# Side-chain recognition between a minibinder and a Pyricularia SCP domain-containing protein

The starting design was a 72-residue minibinder, a helix and four strands, that laid its last strand along an SCP domain-containing protein from Pyricularia.

Target sequence: MLPAILLLASIGTTSAIPQETRTITANPASPTDEPSYTRSDDFQAAMLTTHNRFRSQHSAPDLEWNDTLADSSASHLDEVATPSRCELAHSGGPYGENLALGYADAAVGVVAWGDERRRYDFGSGEFDDRTGHFTQMVWRDTSDVGCGRKLCGGGDDGGARWFLVCQYWPRGNIVGSFTEMVQRPREGVDMGNAAGAVGPGGWWVGPLVVAGLLL

Starting binder: NDEDIEAIAEILEEIGIDDIESLDYDPEDNTYDILAIDYDNDDDGERYFHTFKVTYDPDTNTYTATLLGISI

That strand paired, backbone to backbone, with the target segments Thr21 to Thr25 and Leu99 to Tyr103. It ended in binder Ile72, nestled against target Leu88, His90 and Leu99. Elsewhere, binder carboxylates met target Arg22, Arg118 and Arg119. All structures and outcomes described here were computed, and none was measured in an experiment. Below, residues belong to the binder unless assigned to the target.

## 1. Positions 3, 5, 61 and 62

With Glu3 to Gln, Ile5 to Val, Asn61 to Leu and Thr62 to Gln in place, the binder was predicted to bind about as well as the starting design. Val5 reached target Trp203, Leu61 rested on target Pro18, and Gln62 replaced packing against target Thr21 with a hydrogen bond. These contacts brought no evident net benefit, so the starting design remained the current lead.

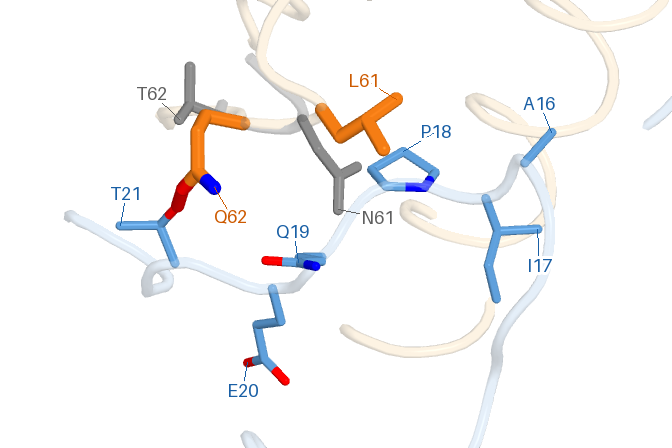
Asn61 to Leu and Thr62 to Gln near target Pro18 and Thr21, with old side chains gray, new ones orange and target residues blue. Each close-up shows one of several predicted models, with close polar atoms joined by dashes; the discussion ignores those that don't recur across predictions.

## 2. Positions 6, 48 and 63

In silico, Glu6 to Thr, Tyr48 to Trp and Tyr63 to His left affinity about level, and they were not kept. Trp48 still leaned on target Leu88 but lost the tyrosine's hydrogen bond to that residue's backbone. His63 stayed against target Arg22 without the earlier backbone pairing, and position 6 made no lasting contact. Neither tyrosine appeared indispensable.

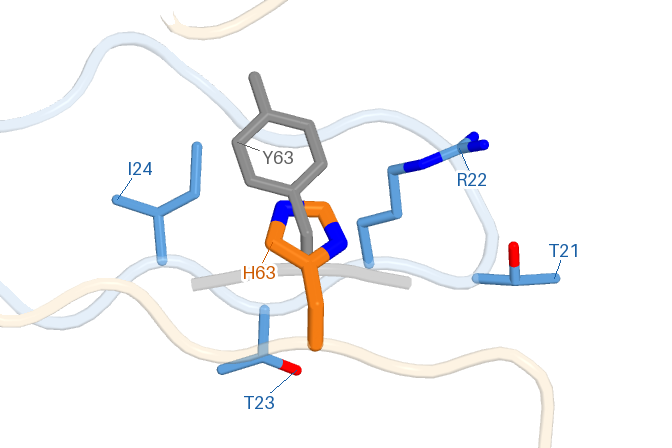
Tyr63 to His beside target Thr21, Arg22 and Thr23.

## 3. Positions 23, 49 and 61

For the candidate carrying Leu23 to Val, Phe49 to Ile and Asn61 to Asp, predicted affinity rose, making it the current lead. Asp61 formed a salt bridge with target Arg22, where the neutral amide had only brushed nearby residues. Ile49 kept contact with target Arg130 but left target Glu116 and His133, while Val23 grazed target Trp203. The new charge pair may have helped, although no substitution was tested alone.

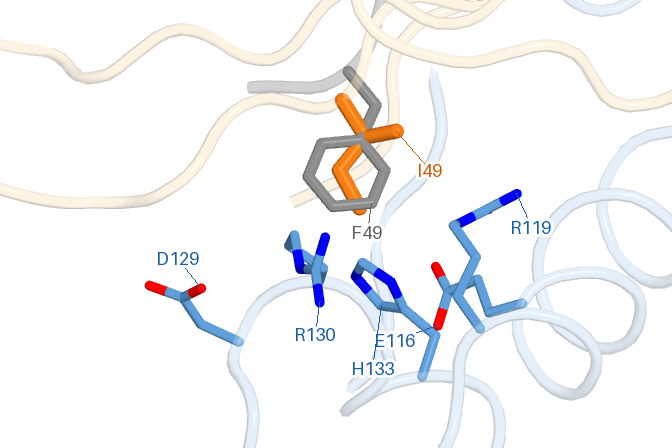
Phe49 to Ile among target Glu116, Arg130 and His133.

## 4. Positions 26 and 28

Asp26 to Asn with Glu28 to Asp was predicted to reduce affinity relative to the current lead. Neither position held a steady target contact before or after, so the effect seemed indirect. The binder shifted, gaining salt bridges elsewhere but losing those from Asp19 to target Arg119 and from Glu21 to target Arg118.

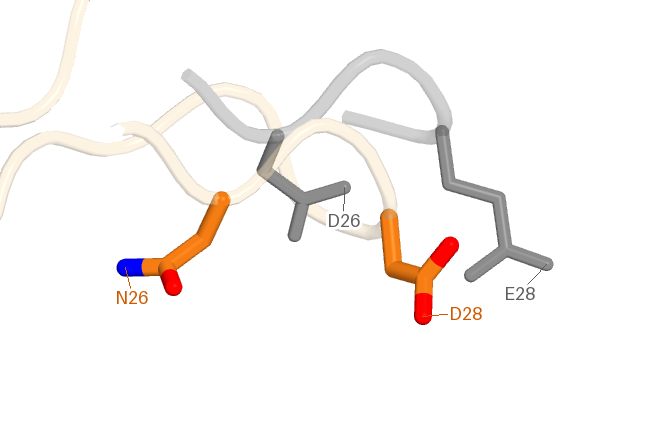
Asp26 to Asn and Glu28 to Asp, with the old binder overlaid on the new pose and no target residue close enough to draw.

## 5. Positions 26, 28 and 67

With Asp26 to Asn, Glu28 to Asp and Leu67 to Phe, the binder was expected to bind far more weakly than the current lead. Leu67 had lain against target Asn27, but this candidate could not be placed reliably. Comparison with candidate 4 suggested that phenylalanine deepened the loss in this background.

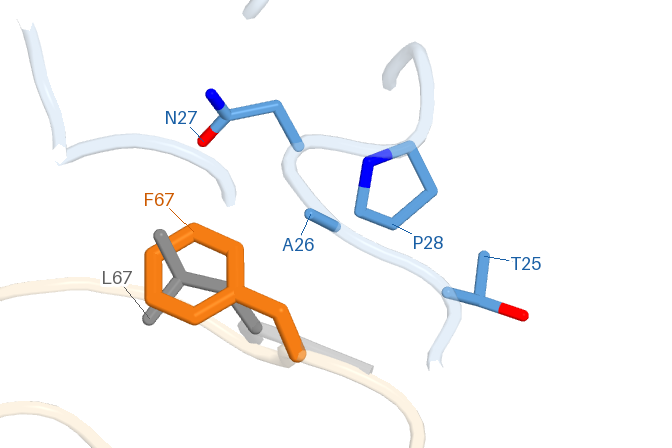
Leu67 to Phe near target Thr25, Asn27 and Pro28.

## 6. Positions 8, 14 and 49

In the model, Ile8 to Arg, Glu14 to Ile and Ile49 to Met lowered affinity. Arg8 found target Trp203 and Trp204, Ile14 traded a salt bridge with target Arg22 for packing against target Ile24, and Met49 moved from target Arg130 to target Glu116. Polar links to target Arg118 and Arg119 also broke, and the new packing apparently failed to compensate.

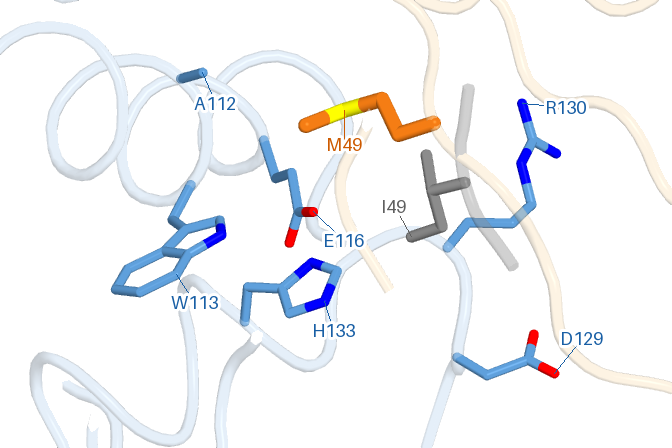
Ile49 to Met near target Glu116, Arg130 and His133.

## 7. Positions 28, 50, 51 and 70

For the candidate combining Glu28 to Asp, His50 to Phe, Thr51 to Gln and Ile70 to Val, computed affinity rose, and it became the current lead. Gln51 preserved a hydrogen bond to target Tyr103, Val70 preserved contacts with target Leu88 and Leu101, and the other two made no stable contact. Local interactions therefore did not explain the gain. In the shifted pose, Asp24 took over from Asp19 and Glu21 in pairing with target Arg119.

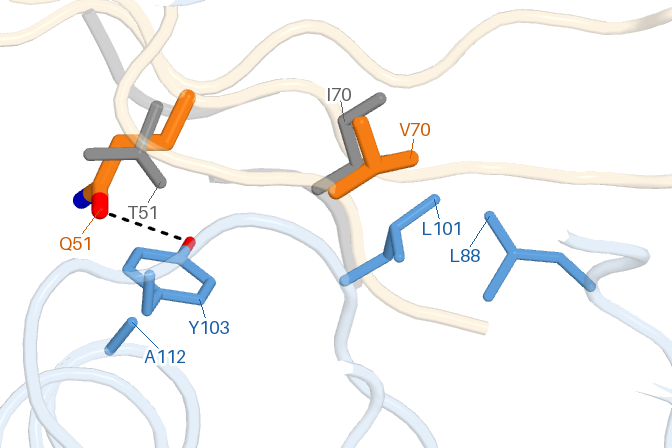
Ile70 to Val and Thr51 to Gln near target Leu88, Leu101 and Tyr103.

## 8. Positions 24, 26 and 70

Asp24 to Gln, Asp26 to Trp and Val70 to Trp were predicted to reduce affinity sharply. In the current lead, Asp24 formed salt bridges with target Arg119 and Arg130, and Asp26 with target Arg118. Their neutral replacements offered only packing. Trp70 kept its backbone pairing but left target Leu88 for target Leu101. Lost charge complementarity, added bulk or both could have been responsible.

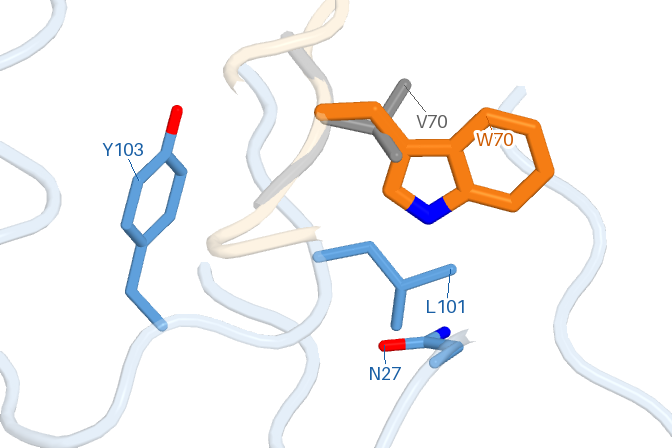
Val70 to Trp near target Asn27, Leu101 and Tyr103, with the old binder overlaid on the new pose.

## 9. Positions 29, 67, 68 and 72

With Asp29 to Glu, Leu67 to Tyr, Leu68 to Glu and Ile72 to Val in place, modelled binding was far weaker. Glu29 withdrew from the like charge of target Asp115, Tyr67 added packing against target Asn27 and Pro28, and Val72 retained the terminal contacts. Glu68, however, only skimmed target Tyr103, where leucine had packed. Putting a carboxylate at that nonpolar contact was a plausible, unisolated cause.

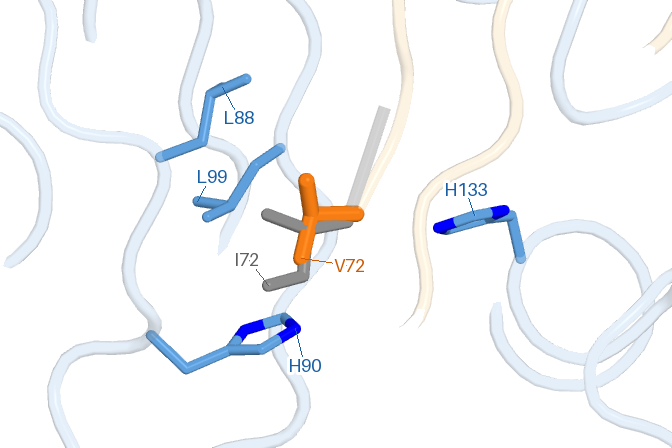
Ile72 to Val among target Leu88, His90, Leu99 and His133.

## 10. Positions 4, 47, 69 and 72

In silico, Asp4 to Glu, Arg47 to Lys, Gly69 to Tyr and Ile72 to Tyr lowered affinity greatly, leaving no dependable pose. Previously, Asp4 had paired with target Arg22 and Arg47 with target Asp129. Gly69 had lain near target Gly102, and Ile72 against target Leu99. Two aromatic rings might have crowded this closely fitted strand, though no reliable structure showed it.

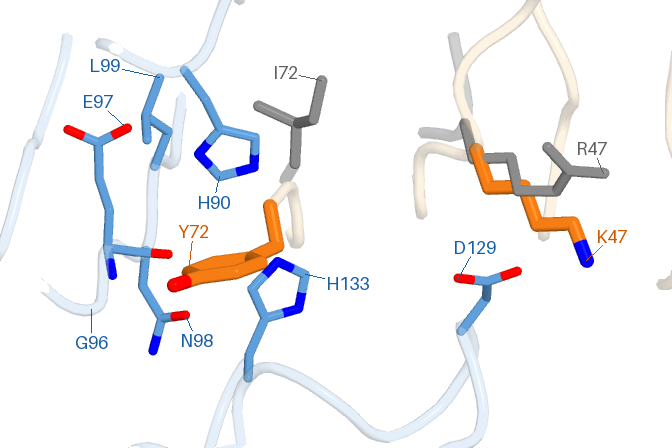
Ile72 to Tyr and Arg47 to Lys near target His90, Leu99, Asp129 and His133, with the candidate overlaid on the earlier pose.

## 11. Positions 3, 11 and 71

For the candidate with Glu3 to Asp, Ile11 to Ala and Ser71 to Pro, predicted affinity fell steeply. The shorter Asp3 lost a salt bridge with target Arg22, and Ala11 met target Thr25 instead of target Ile24. Pro71 touched target Tyr103 but gave up serine's hydrogen bond to target Trp113. Proline, with its constrained backbone and no amide hydrogen, may also have strained the strand.

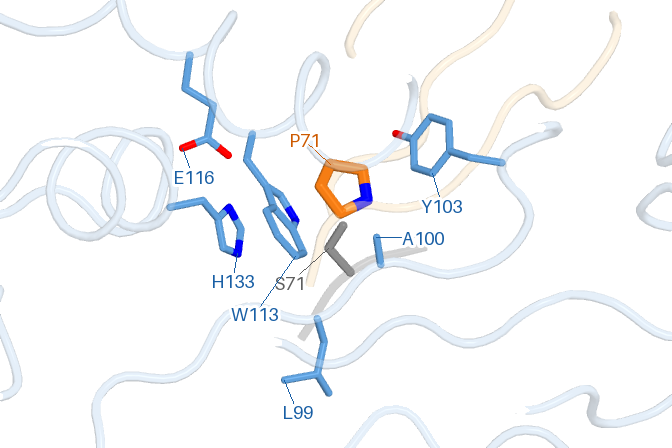
Ser71 to Pro near target Tyr103 and Trp113.

## 12. Positions 1, 14, 29 and 67

Asn1 to Ser, Glu14 to Ala, Asp29 to Lys and Leu67 to Phe were predicted to roughly preserve affinity, and candidate 7 remained the current lead. Lys29 turned a like-charge encounter with target Asp115 into a salt bridge, while Ser1 and Ala14 made no lasting contact. Phe67 lay against target Asn27, and Tyr63 lost its backbone bond to target Thr23. Gains and losses may have cancelled. Unlike candidate 5, this background tolerated Phe67.

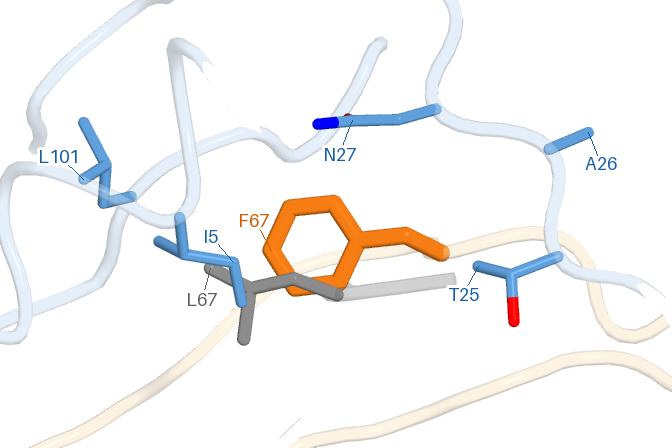
Leu67 to Phe near target Thr25, Ala26 and Asn27.

## 13. Positions 7 and 26

With Ala7 to Tyr and Asp26 to Glu, the binder was expected to bind about as well as the current lead, which was retained. Where alanine had grazed target Ile24, Tyr7 spread along target Arg22 to Ile24 and hydrogen-bonded to their backbone, without evident reward. Glu26 maintained the salt bridge to target Arg118, suggesting that either acid could serve.

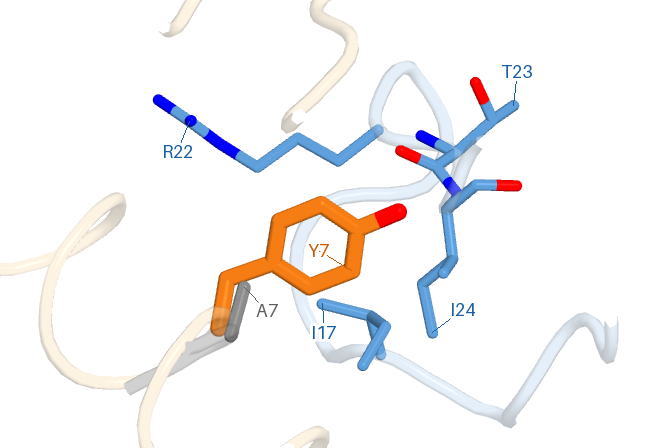
Ala7 to Tyr beside target Arg22, Thr23 and Ile24, with the old binder overlaid on the new pose.

## 14. Positions 11 and 49

In the model, Ile11 to Val and Ile49 to Thr scarcely altered affinity and were not adopted. Position 11 slid from target Ile24 to target Thr25. Thr49 gave up packing against target Arg130 and only brushed target Arg119 and His133, so a large hydrophobic group seemed unnecessary there.

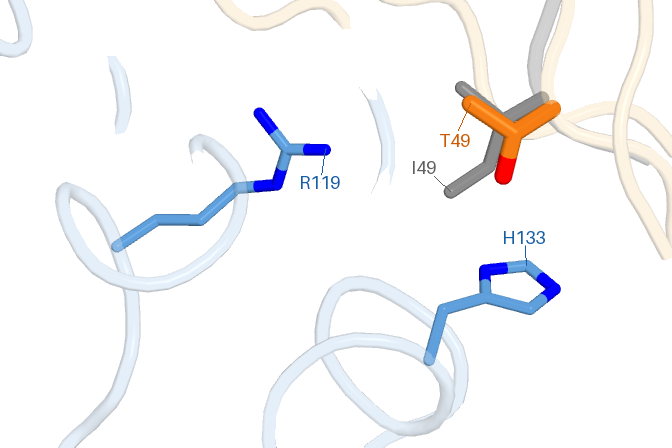
Ile49 to Thr near target Arg119 and His133, with the old binder overlaid on the new pose.

## 15. Positions 28, 40, 51 and 70

For the candidate bearing Asp28 to Glu, Asp40 to Ser, Gln51 to Pro and Val70 to Ile, computed affinity fell far, and its placement was uncertain. Glu28 and Ile70 had been accommodated in earlier leads, and Asp40 had no steady target partner. Suspicion therefore fell on Pro51, which removed the side chain bonded to target Tyr103 and could have disrupted the third strand.

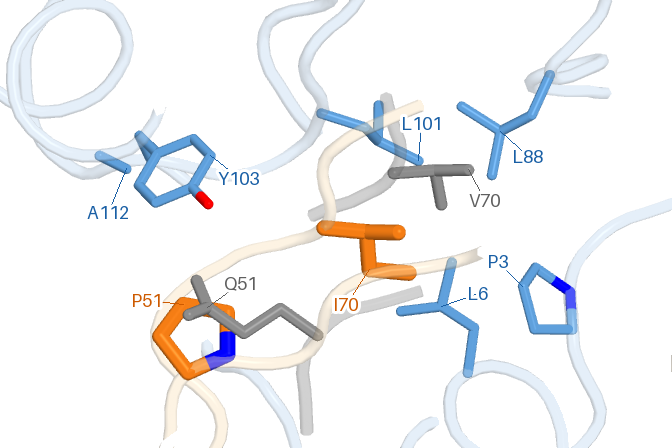
Val70 to Ile and Gln51 to Pro near target Leu88, Leu101 and Tyr103.

## 16. Positions 41 and 49

Asn41 to Gly with Ile49 to Pro was predicted to reduce affinity severely, and no trustworthy complex emerged. Asn41 had made no stable contact, while Ile49 had rested on target Arg130. Because candidate 14 had tolerated losing that packing, distortion of the strand by proline was the likelier explanation.

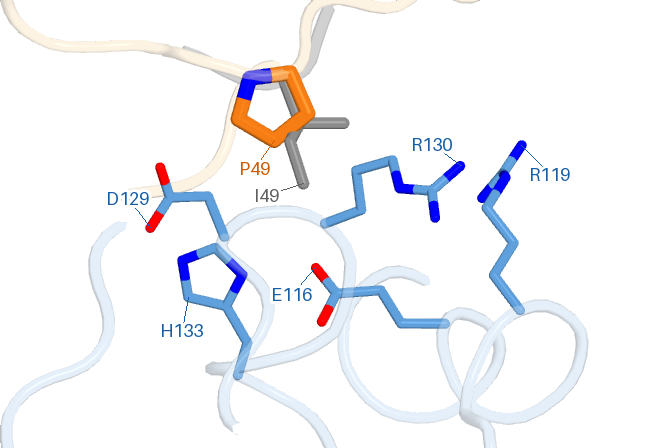
Ile49 to Pro near target Glu116, Arg130 and His133.

## 17. Positions 4, 24 and 67

With Asp4 to Ala, Asp24 to Asn and Leu67 to Gly in place, predicted binding was much weaker and the pose unresolved. The substitutions removed charges that had paired with target Arg22, Arg119 and Arg130. Flexible glycine might also have loosened the backbone pairing with target Thr25. These effects could not be separated.

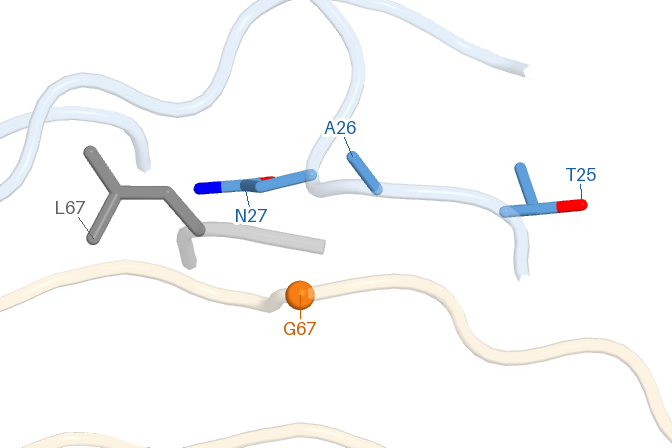
Leu67 to Gly beside target Thr25, Ala26 and Asn27.

## 18. Positions 29 and 46

In silico, Asp29 to Lys and Glu46 to Thr raised affinity over candidate 7, and both were kept. Lys29 again replaced likely repulsion from target Asp115 with a salt bridge, and as the binder shifted, Asp24 and the Tyr25 backbone engaged target Arg118. Position 46 had no steady contact in either form. Charge reversal was an attractive explanation, but it had brought no net gain in candidate 12, so the accompanying substitutions probably mattered.

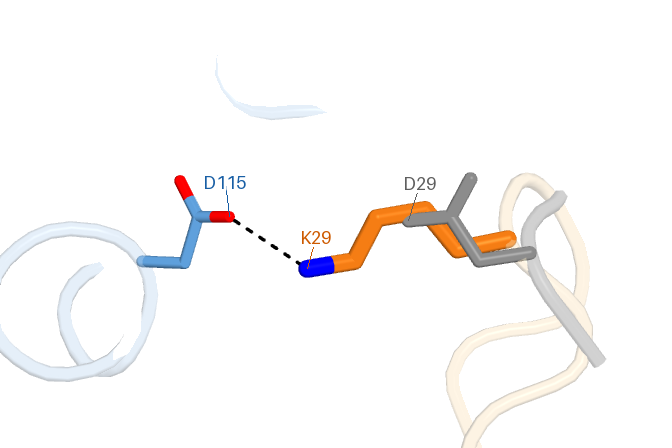
Asp29 to Lys beside target Asp115, with the old binder overlaid on the new pose.

## The resulting design and the target's preferences

Candidate 18 was the best design overall, with predicted binding far stronger than at the start. It combined the substitutions of candidates 3, 7 and 18.

Final binder: NDEDIEAIAEILEEIGIDDIESVDYDPDKNTYDILAIDYDNDDDGTRYIFQFKVTYDPDTDTYTATLLGVSI

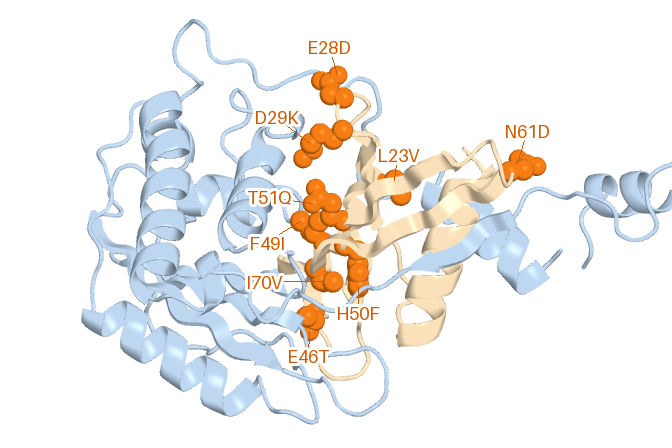
The whole final complex, with the target pale blue, the binder pale orange and side chains that differ from the start as orange spheres.

The predictions favored an intact last strand, from Asp61 to Ile72, paired with target Arg22 to Ala26 and with target Leu99 and Leu101. At its end, aliphatic side chains at 70 and 72 packed around target Leu88, and Ser71 hydrogen-bonded to target Trp113. A polar residue at 51 did the same with target Tyr103.

They also favored matched charges: acids at 24, 26 and 33 facing target Arg118 and Arg119, Lys29 facing target Asp115, and Arg47 facing target Asp129. Position 49 accepted isoleucine or threonine, and extra contacts from the helix brought no clear benefit.

The models disfavored candidates with proline at 49, 51 or 71, glycine at 67, glutamate at 68, large aromatics at 69, 70 or 72, or neutral replacements for the acids at 24 and 26. Each of these came with other substitutions, so each is a feature to avoid by inference only.